A phenylalanine on a loop is the landmark of this site on a C6 domain-containing protein from Onchocercidae. Beside it, the target's strands present a mix of hydrophobic and charged side chains.

Target sequence: MNAKIILIFTSTCIISLDACGPFTPKHTACQMCKPFETNLIRRNSSFVFVEKITVSYGMNNDKCKFAVLQCSNPAAKDILIEWYDQSGTGVGITGVITYTLKVIALITCDYNSQWILTENDQTEIIQSATCEYIQ

The binder is an 87-residue helical minibinder that faces the site mainly with helices 2 and 4.

Starting sequence: NEFLDRLVELMKKGSRDAMYAAGDILIASPDKELAADFVKQVKEVFENTKSPSIKKLIKFIARALQILVFDSKPDEFNEVVESILNA

Co-folded model of the target and the binder:
């Protein structure tokens, strides 16, 4: 009984010393973001229309997930992406006064497994987005 | 106008429905004096808001006004629209 307890403690210490250094789990939280949510929100408006966002995923040099969001419509005179946080509050807009029919945005997965928008030296935690245009 | 004042208050709070309703009114209003006065209230929201999102949405609405109604609105209305777009 007592000898088994001593052997277990000794083996655990040895295994812990060998495993702690070289086998510390890599930080993978920035690979664990869920697929980014895009929505077709119907607007009660005579002049604003909604378009589908195309999402493409990749990995950056730090082995963290990123996503490229694209939205276009051939009838658009101007077009934007609106970003929403977890509460559904609008927290950012990409585009406006581009005089183009296409908008492109980049978002990155952070080390808390949250999608991050970084624009103009500002960051926002985002949960979903919509694409809206005028024609 | 009490209704338009209420709409401006909702716009300041970031109501998307209020912002797009303001755009609908500015596009459709047959009363040129009322429209010119209301677009000045919209510009005041644009200038005073601390929200970059609200600023961008008001610019988006101003772009729609420029596209849809610039030729049918008086100069004082269009000057306000242009000032928002160029800010």
């Amino acid at each position: 009984m007592n000898a088994k307890i001593i052997l277990i403690f000794t083996s655990t210490c040895i295994i812990s010393l060998d495993a702690c250094g070289p086998f510390t789990p890599k930080h993978t939280a920035c690979q664990m973001c869920k697929p980014f949510e895009t929505n077709l929100i119907r607007r009660n408006s005579s002049f604003v229309f909604v378009e589908k966002i195309t999402v493409s995923y990749g990995m950056n040099n730090d082995k963290c997930k990123f996503a490229v969001l694209q939205c276009s419509n051939p009838a658009a005179k101007d077009i934007l992406i609106e970003w929403y946080d977890q509460s559904g509050t609008g927290v950012g807009i990409t585009g406006v006064i581009t005089y183009t029919l296409k908008v492109i945005a980049l978002i990155t997965c952070d080390y808390n497994s949250q999608w991050i928008l970084t624009e103009n030296d500002q960051t926002e935690i985002i949960q979903s987005a919509t694409c809206e245009y005028i024609q | 106008n009490e209704f338009l004042d209420r709409l401006v208050e909702l716009m300041k709070k970031g109501s998307r429905d209020a912002m797009y309703a303001a755009g609908d009114i500015l596009i459709a209003s047959p009363d040129k004096e009322l429209a010119a006065d209301f677009v000045k209230q919209v510009k005041e929201v644009f200038e005073n808001t601390k929200s970059p999102s609200i600023k961008k949405l008001i610019k988006f609405i101003a772009r729609a006004l420029q596209i849809l109604v610039f030729d049918s609105k008086p100069d004082e209305f269009n000057e306000v629209v242009e000032s928002i777009l160029n800010a």

Every structure and binding outcome here is a computed estimate, plausible perhaps, but not measured. Each trial ranks a variant against the working design, the best so far, and mutations carry forward only where stated.

## Trial 1

Binder Arg16 forms a salt bridge with target Glu82, and binder Gly23 grazes target Phe47. What is the predicted binding outcome of R16G with G23S?

A reduction. Gly16 hardly reaches Glu82, Ser23 has no steady partner, and neighbouring contacts shift. Losing the polar link to Glu82 may be the cost, though either mutation could be responsible.

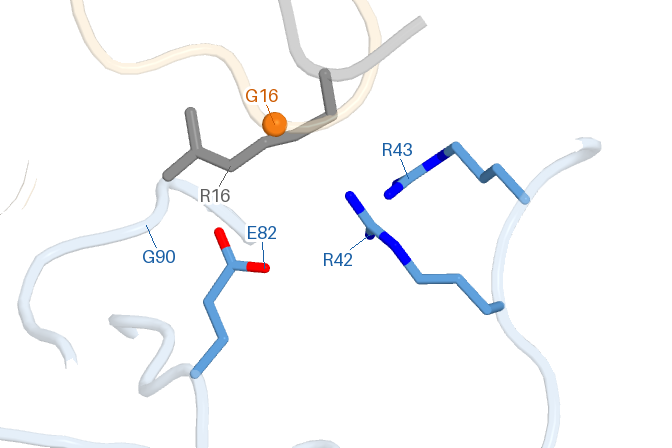
R16G near target Arg43 and Glu82, with the old side chain gray, the new one orange and target residues blue. The close-ups each come from a single predicted structure, whose polar contacts are dashed; the text counts only contacts that most of the models share.

## Trial 2

Binder Lys56 lies against target Ile93 and hydrogen-bonds to its backbone. How does K56L affect recognition of the target?

Predicted recognition looks essentially the same. Leu56 loses the hydrogen bond but touches target Ile93 and Val96, so hydrophobic packing probably compensates.

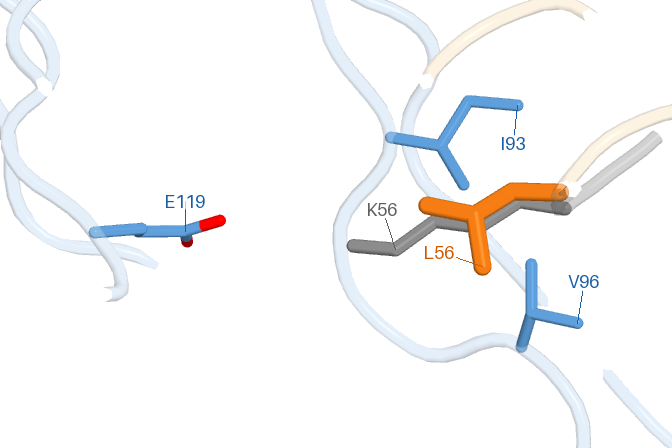
K56L beside target Ile93 and Val96.

## Trial 3

Binder Asp24 hydrogen-bonds to target Ser46 and touches Phe47, while binder Leu85 meets target Ile97. Do D24L and L85I undermine the working design?

Yes, predicted binding weakens. Leu24 keeps the Phe47 contact without the hydrogen bonds, and Ile85 only brushes Ile97. Either loss could contribute.

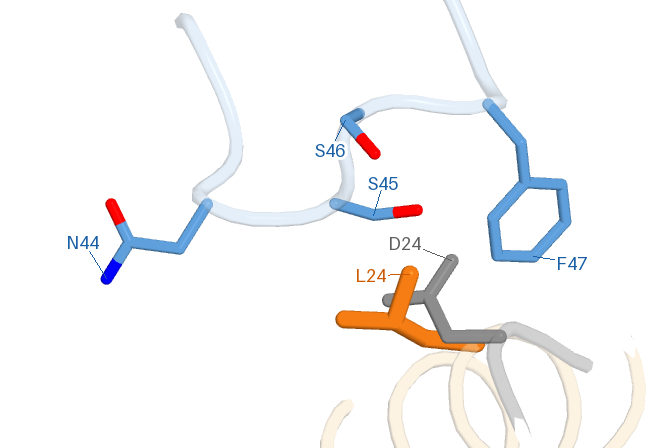
D24L beside target Ser45, Ser46 and Phe47.

## Trial 4

Binder Ser53 hydrogen-bonds to the backbone of target Gly92. Would the S53W variant bind better or worse than the working design?

Better, by prediction, and S53W carries forward. Trp53 hydrogen-bonds to target Glu82 and covers the stretch from Gly90 to Ile93. The glycines there likely leave room for a broad ring.

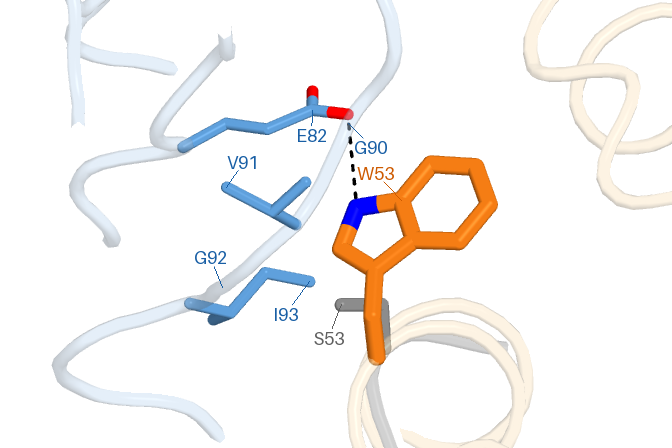
S53W with target Glu82 and Gly90 through Ile93.

## Trial 5

Binder Lys56 hydrogen-bonds to target Ile93, and binder Lys59 rests on target Val96 and Ile97. What is the expected outcome of K56V with K59Q?

A large reduction, leaving no reliable model of the complex. Since leucine is tolerated at 56, losing that charge alone seems insufficient. Valine's shorter reach and poorer fit to helices may matter, as may K59Q.

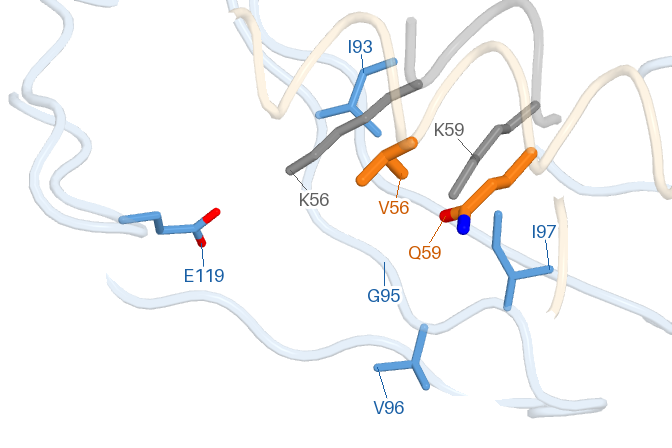
K56V and K59Q near target Ile93, Val96 and Ile97.

## Trial 6

Binder Asp17 has no steady target contact, and binder Leu68 skims target Phe47. What do D17E and L68M do to recognition?

Modelled recognition hardly changes. Glu17 remains unengaged and Met68 settles against Phe47, while binder Trp53 loses target Val91. The gain and loss may cancel.

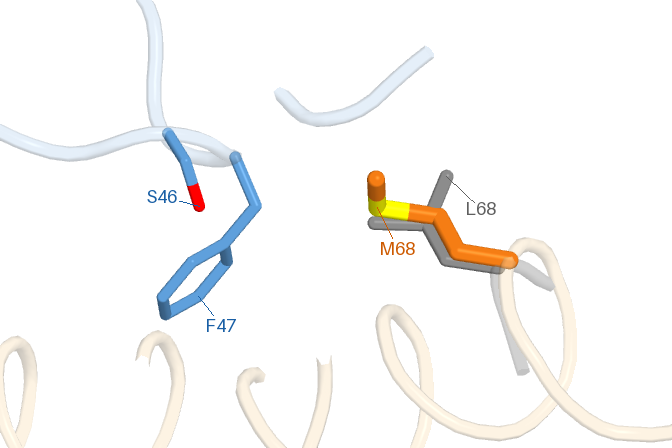
L68M beside target Ser46 and Phe47.

## Trial 7

Binder Asp24 hydrogen-bonds to both the backbone and side chain of target Ser46. Does D24I undermine the working design?

Yes, predicted binding falls sharply, and the binder cannot be placed with confidence. Isoleucine's side chain makes no hydrogen bonds, which suggests that this target loop needs a polar partner.

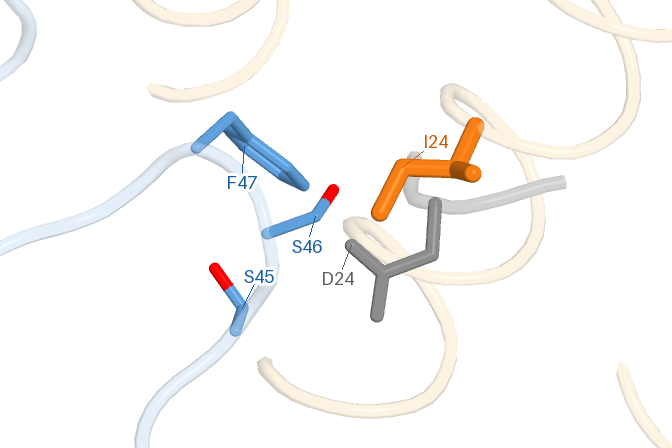
D24I, laid onto the earlier design's pose, near target Ser45, Ser46 and Phe47.

## Trial 8

Binder Asp17 still lacks a steady partner. Would D17E alone bind better or worse?

Neither; the prediction is about the same. Glu17 keeps the charge and also makes no lasting contact, so its extra length apparently adds nothing.

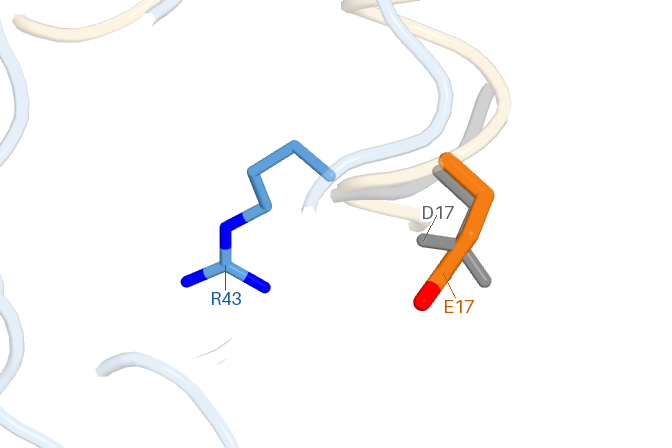
D17E near target Arg43.

## Trial 9

Binder Tyr20 leans on the target's Phe47 loop and hydrogen-bonds to Glu132. Binder Phe60 nestles among target Val48, Asp78, Leu80 and Glu132 through Ile134. What is the outcome of Y20K with F60Y?

A large drop in predicted binding, with no dependable arrangement to inspect. Lysine removes an aromatic ring, while tyrosine brings a hydroxyl into a largely hydrophobic pocket. Either might disrupt the interface.

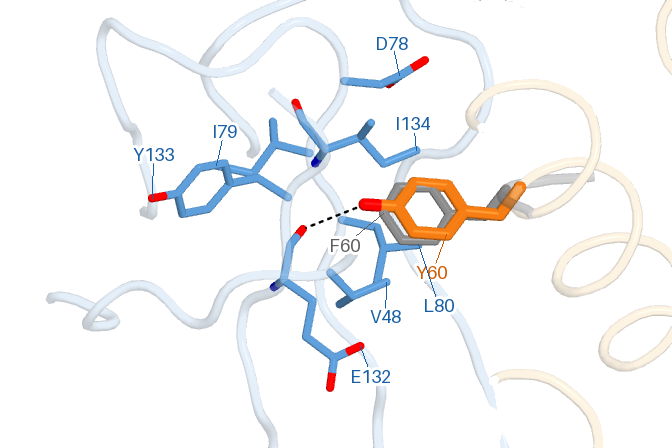
F60Y among target Val48, Asp78, Leu80 and Ile134.

## Trial 10

Binder Arg63 lies against target Asp78, Ile97, Tyr99 and Ile134. How does recognition respond to R63L?

It is predicted to stay level. Leu63 touches the same residues, although binder Trp53 and Phe60 shed some contact. Arginine probably serves here mostly through its hydrocarbon stem, which leucine can mimic.

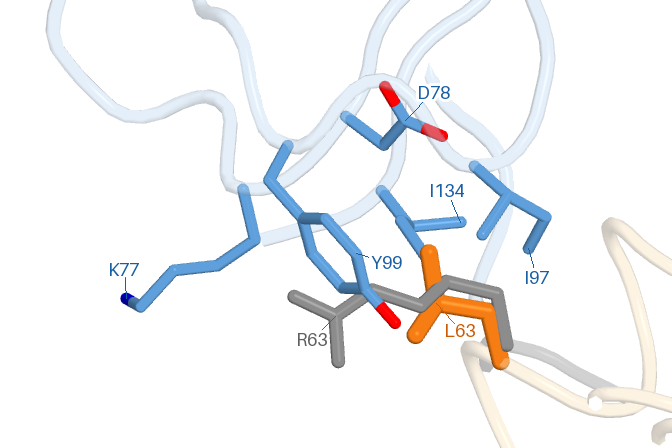
R63L among target Asp78, Ile97, Tyr99 and Ile134.

## Trial 11

Binder Asp17 is unengaged, whereas binder Phe60 fills the pocket around target Leu80 and Ile134. Do D17S and F60L undermine the working design?

Yes, severely in the prediction, which yields no trustworthy complex. Leucine may underfill the pocket, though its effect is not separated from that of D17S.

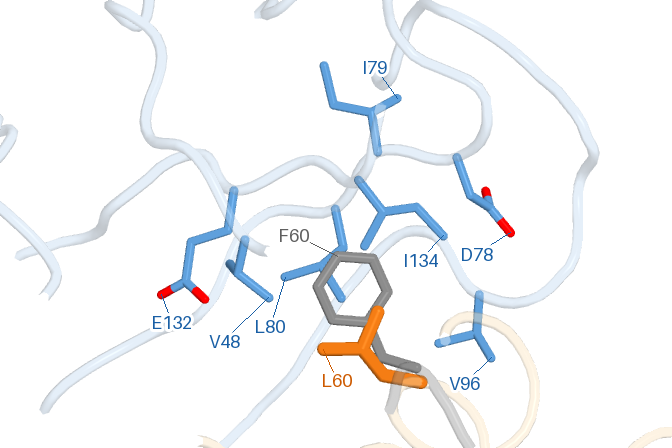
F60L among target Val48, Leu80, Val96 and Ile134.

## Trial 12

Binder Arg16 now forms salt bridges with target Glu82 and Glu132 and contacts Arg42 and Tyr84. Binder Trp53 covers target Glu82 and Gly90 through Ile93. Would R16S with W53S bind better or worse?

Better, as computed, and both carry forward. Ser16 hydrogen-bonds to target Arg43 and Glu82, while Ser53 touches Gly92 and bonds to the Ile93 backbone. With position 53 restored, only R16S distinguishes this design from the start, so it accounts for the gain over that sequence. A small, neutral hydroxyl may sit more comfortably than arginine between opposite charges.

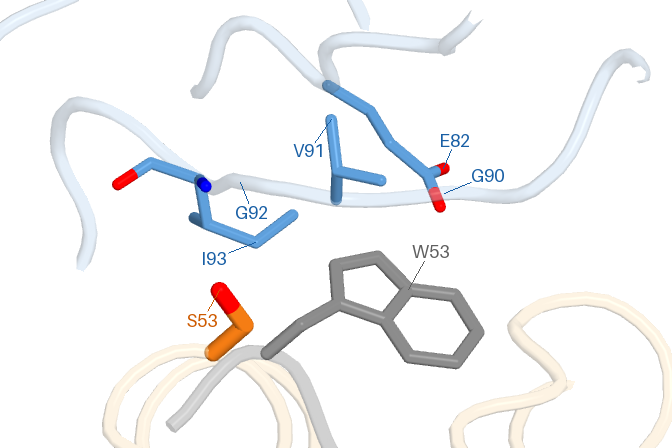
W53S with target Glu82 and Gly90 through Ile93.

## Trial 13

Binder Asp24 retains its hydrogen bonds to target Ser46, between Ser45 and Phe47. What is the binding outcome of D24T?

A predicted reduction. Thr24 makes only glancing contact with Ser46 and Phe47, and binder Leu57 loses target Ile93. Polarity alone seems insufficient without aspartate's reach or charge.

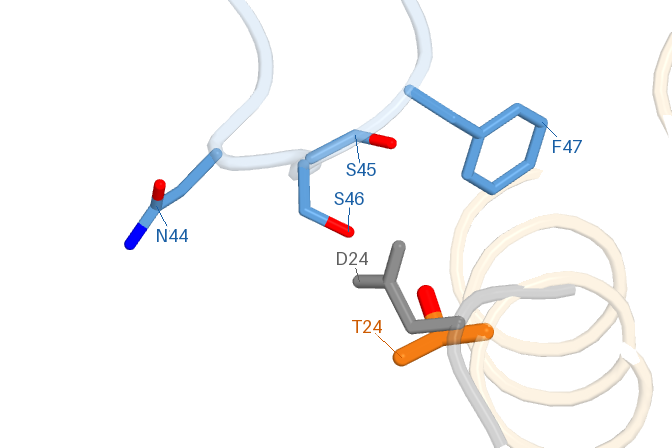
D24T beside target Asn44 through Phe47.

## Trial 14

Binder Tyr20 contacts target Arg43, Phe47 and Val48 and hydrogen-bonds to Glu132. Binder Lys56 meets target Ile93 and Val96. How do Y20V and K56F affect recognition?

Predicted recognition suffers greatly, and no convincing binding mode emerges. Valine lacks tyrosine's ring and hydroxyl, a plausible cause, but phenylalanine at 56 could also crowd the target strand.

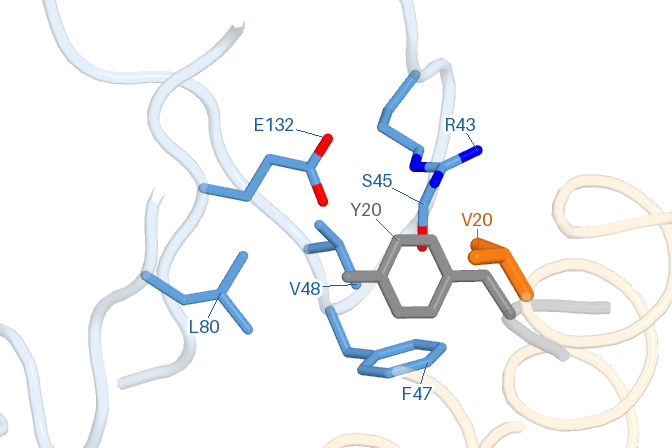
Y20V near target Arg43, Phe47, Val48 and Glu132.

## Trial 15

Binder Phe60 occupies the pocket at target Leu80, and binder Ala64 tucks against target Phe47 and Ile134. Do F60L and A64M undermine that fit?

Yes, expected binding is far worse, and the binder's placement is uncertain. Both variants containing F60L fare badly, which casts suspicion on losing the ring, although methionine may also be too bulky at 64.

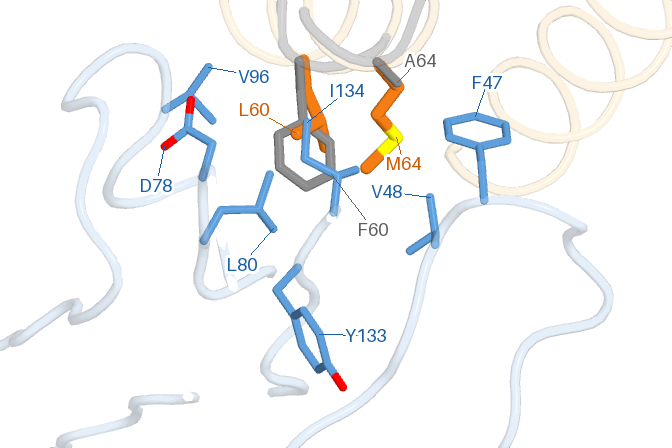
F60L and A64M, laid onto the earlier design's pose, near target Phe47, Leu80 and Ile134.

## Trial 16

Binder Leu57 rests on target Ile93. Would L57M bind better or worse?

About the same, by prediction. Met57 only brushes target Leu80, Glu82 and Ile93, and binder Ser16 loses its bond to target Arg43. Close packing at 57 appears dispensable.

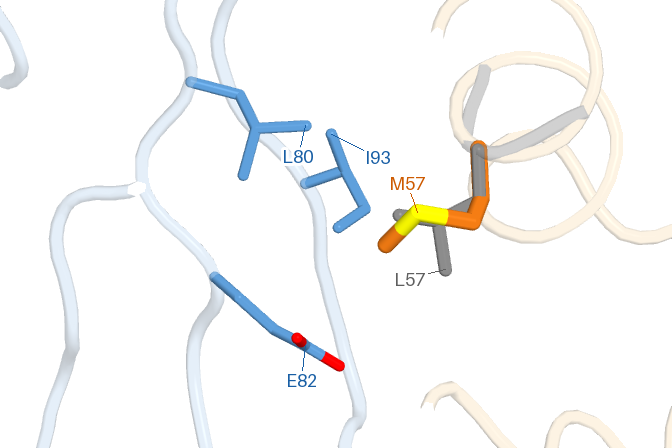
L57M near target Leu80, Glu82 and Ile93.

## Trial 17

The methyl group of binder Ala64 meets target Phe47 and Ile134. What is the outcome of A64S?

A reduction in modelled binding. Ser64 keeps the same neighbours, so contacts alone do not explain it. Burying a hydroxyl between hydrophobic side chains may be costly, and serine also favors helices less.

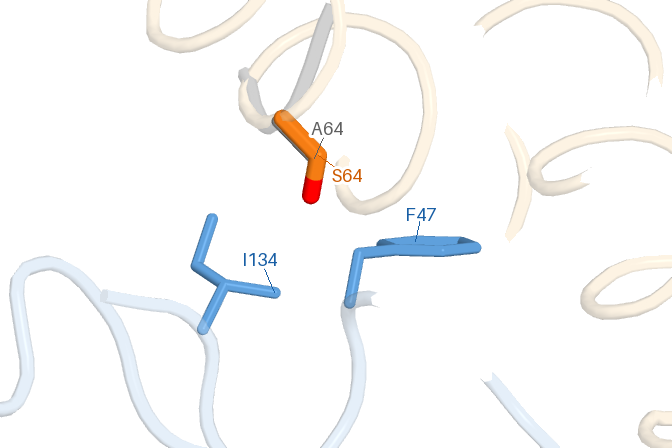
A64S beside target Phe47 and Ile134.

## Trial 18

Binder Leu57 still contacts target Ile93. What effect does L57I have on recognition?

Essentially none is predicted. Ile57 keeps that contact, suggesting that several hydrophobic shapes serve here.

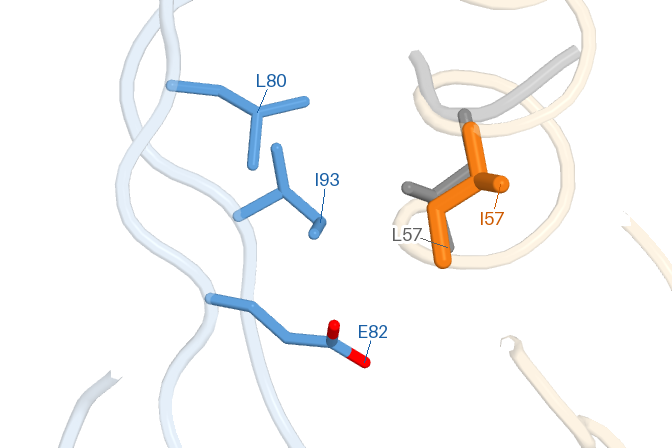
L57I near target Leu80, Glu82 and Ile93.

## Trial 19

Binder Asp17 now forms a salt bridge with target Arg43, and binder Ile61 touches target Phe47. Do D17Q and I61V undermine the working design?

No, they are predicted to build on it, and both carry forward. Gln17 scarcely reaches Arg43, and Val61 stays against Phe47. Binder Phe60 regains target Val48, while binder Tyr20 loses its packing against target Glu132 but keeps the hydrogen bond. These contacts do not clearly explain the gain, and neither mutation can be credited alone.

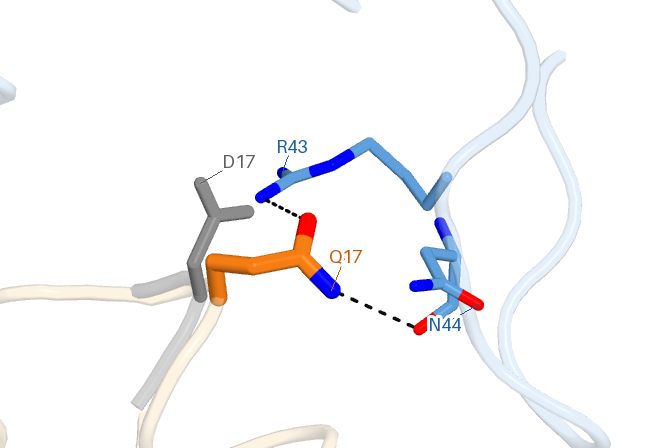
D17Q near target Arg43 and Asn44.

## What the target asks of a binder

The best design overall comes from trial 19. It carries R16S, D17Q and I61V, has a confidently modelled interface and is predicted to bind far better than the start.

Final sequence: NEFLDRLVELMKKGSSQAMYAAGDILIASPDKELAADFVKQVKEVFENTKSPSIKKLIKFVARALQILVFDSKPDEFNEVVESILNA

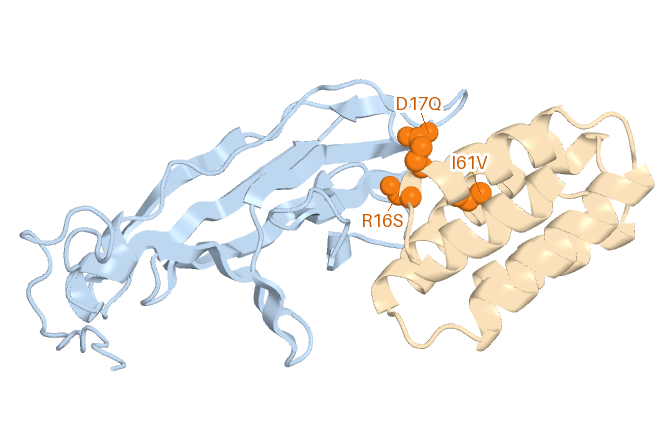
The whole final complex, with the target pale blue, the binder pale orange and the side chains that differ from the start as orange spheres.

On binder helix 2, the predictions favor a small hydrogen-bonding side chain at 16, between target Arg43 and Glu82, and aspartate at 24 to hold target Ser46. They also favor keeping the binder's aromatic Tyr20 against the Phe47 loop and Phe60 in the pocket lined by target Val48, Leu80 and Ile134, although both are changed only in paired mutations.

Around target Phe47, the favored binder surface is hydrophobic, with Ile27, Val61 and a compact Ala64. Binder positions 56, 57 and 63 are more forgiving: leucine serves at 56 and 63, and methionine or isoleucine at 57. The predictions argue against hydrophobic residues or threonine at 24, serine at 64, and combinations that replace Tyr20, Phe60, or Lys56 and Lys59 together.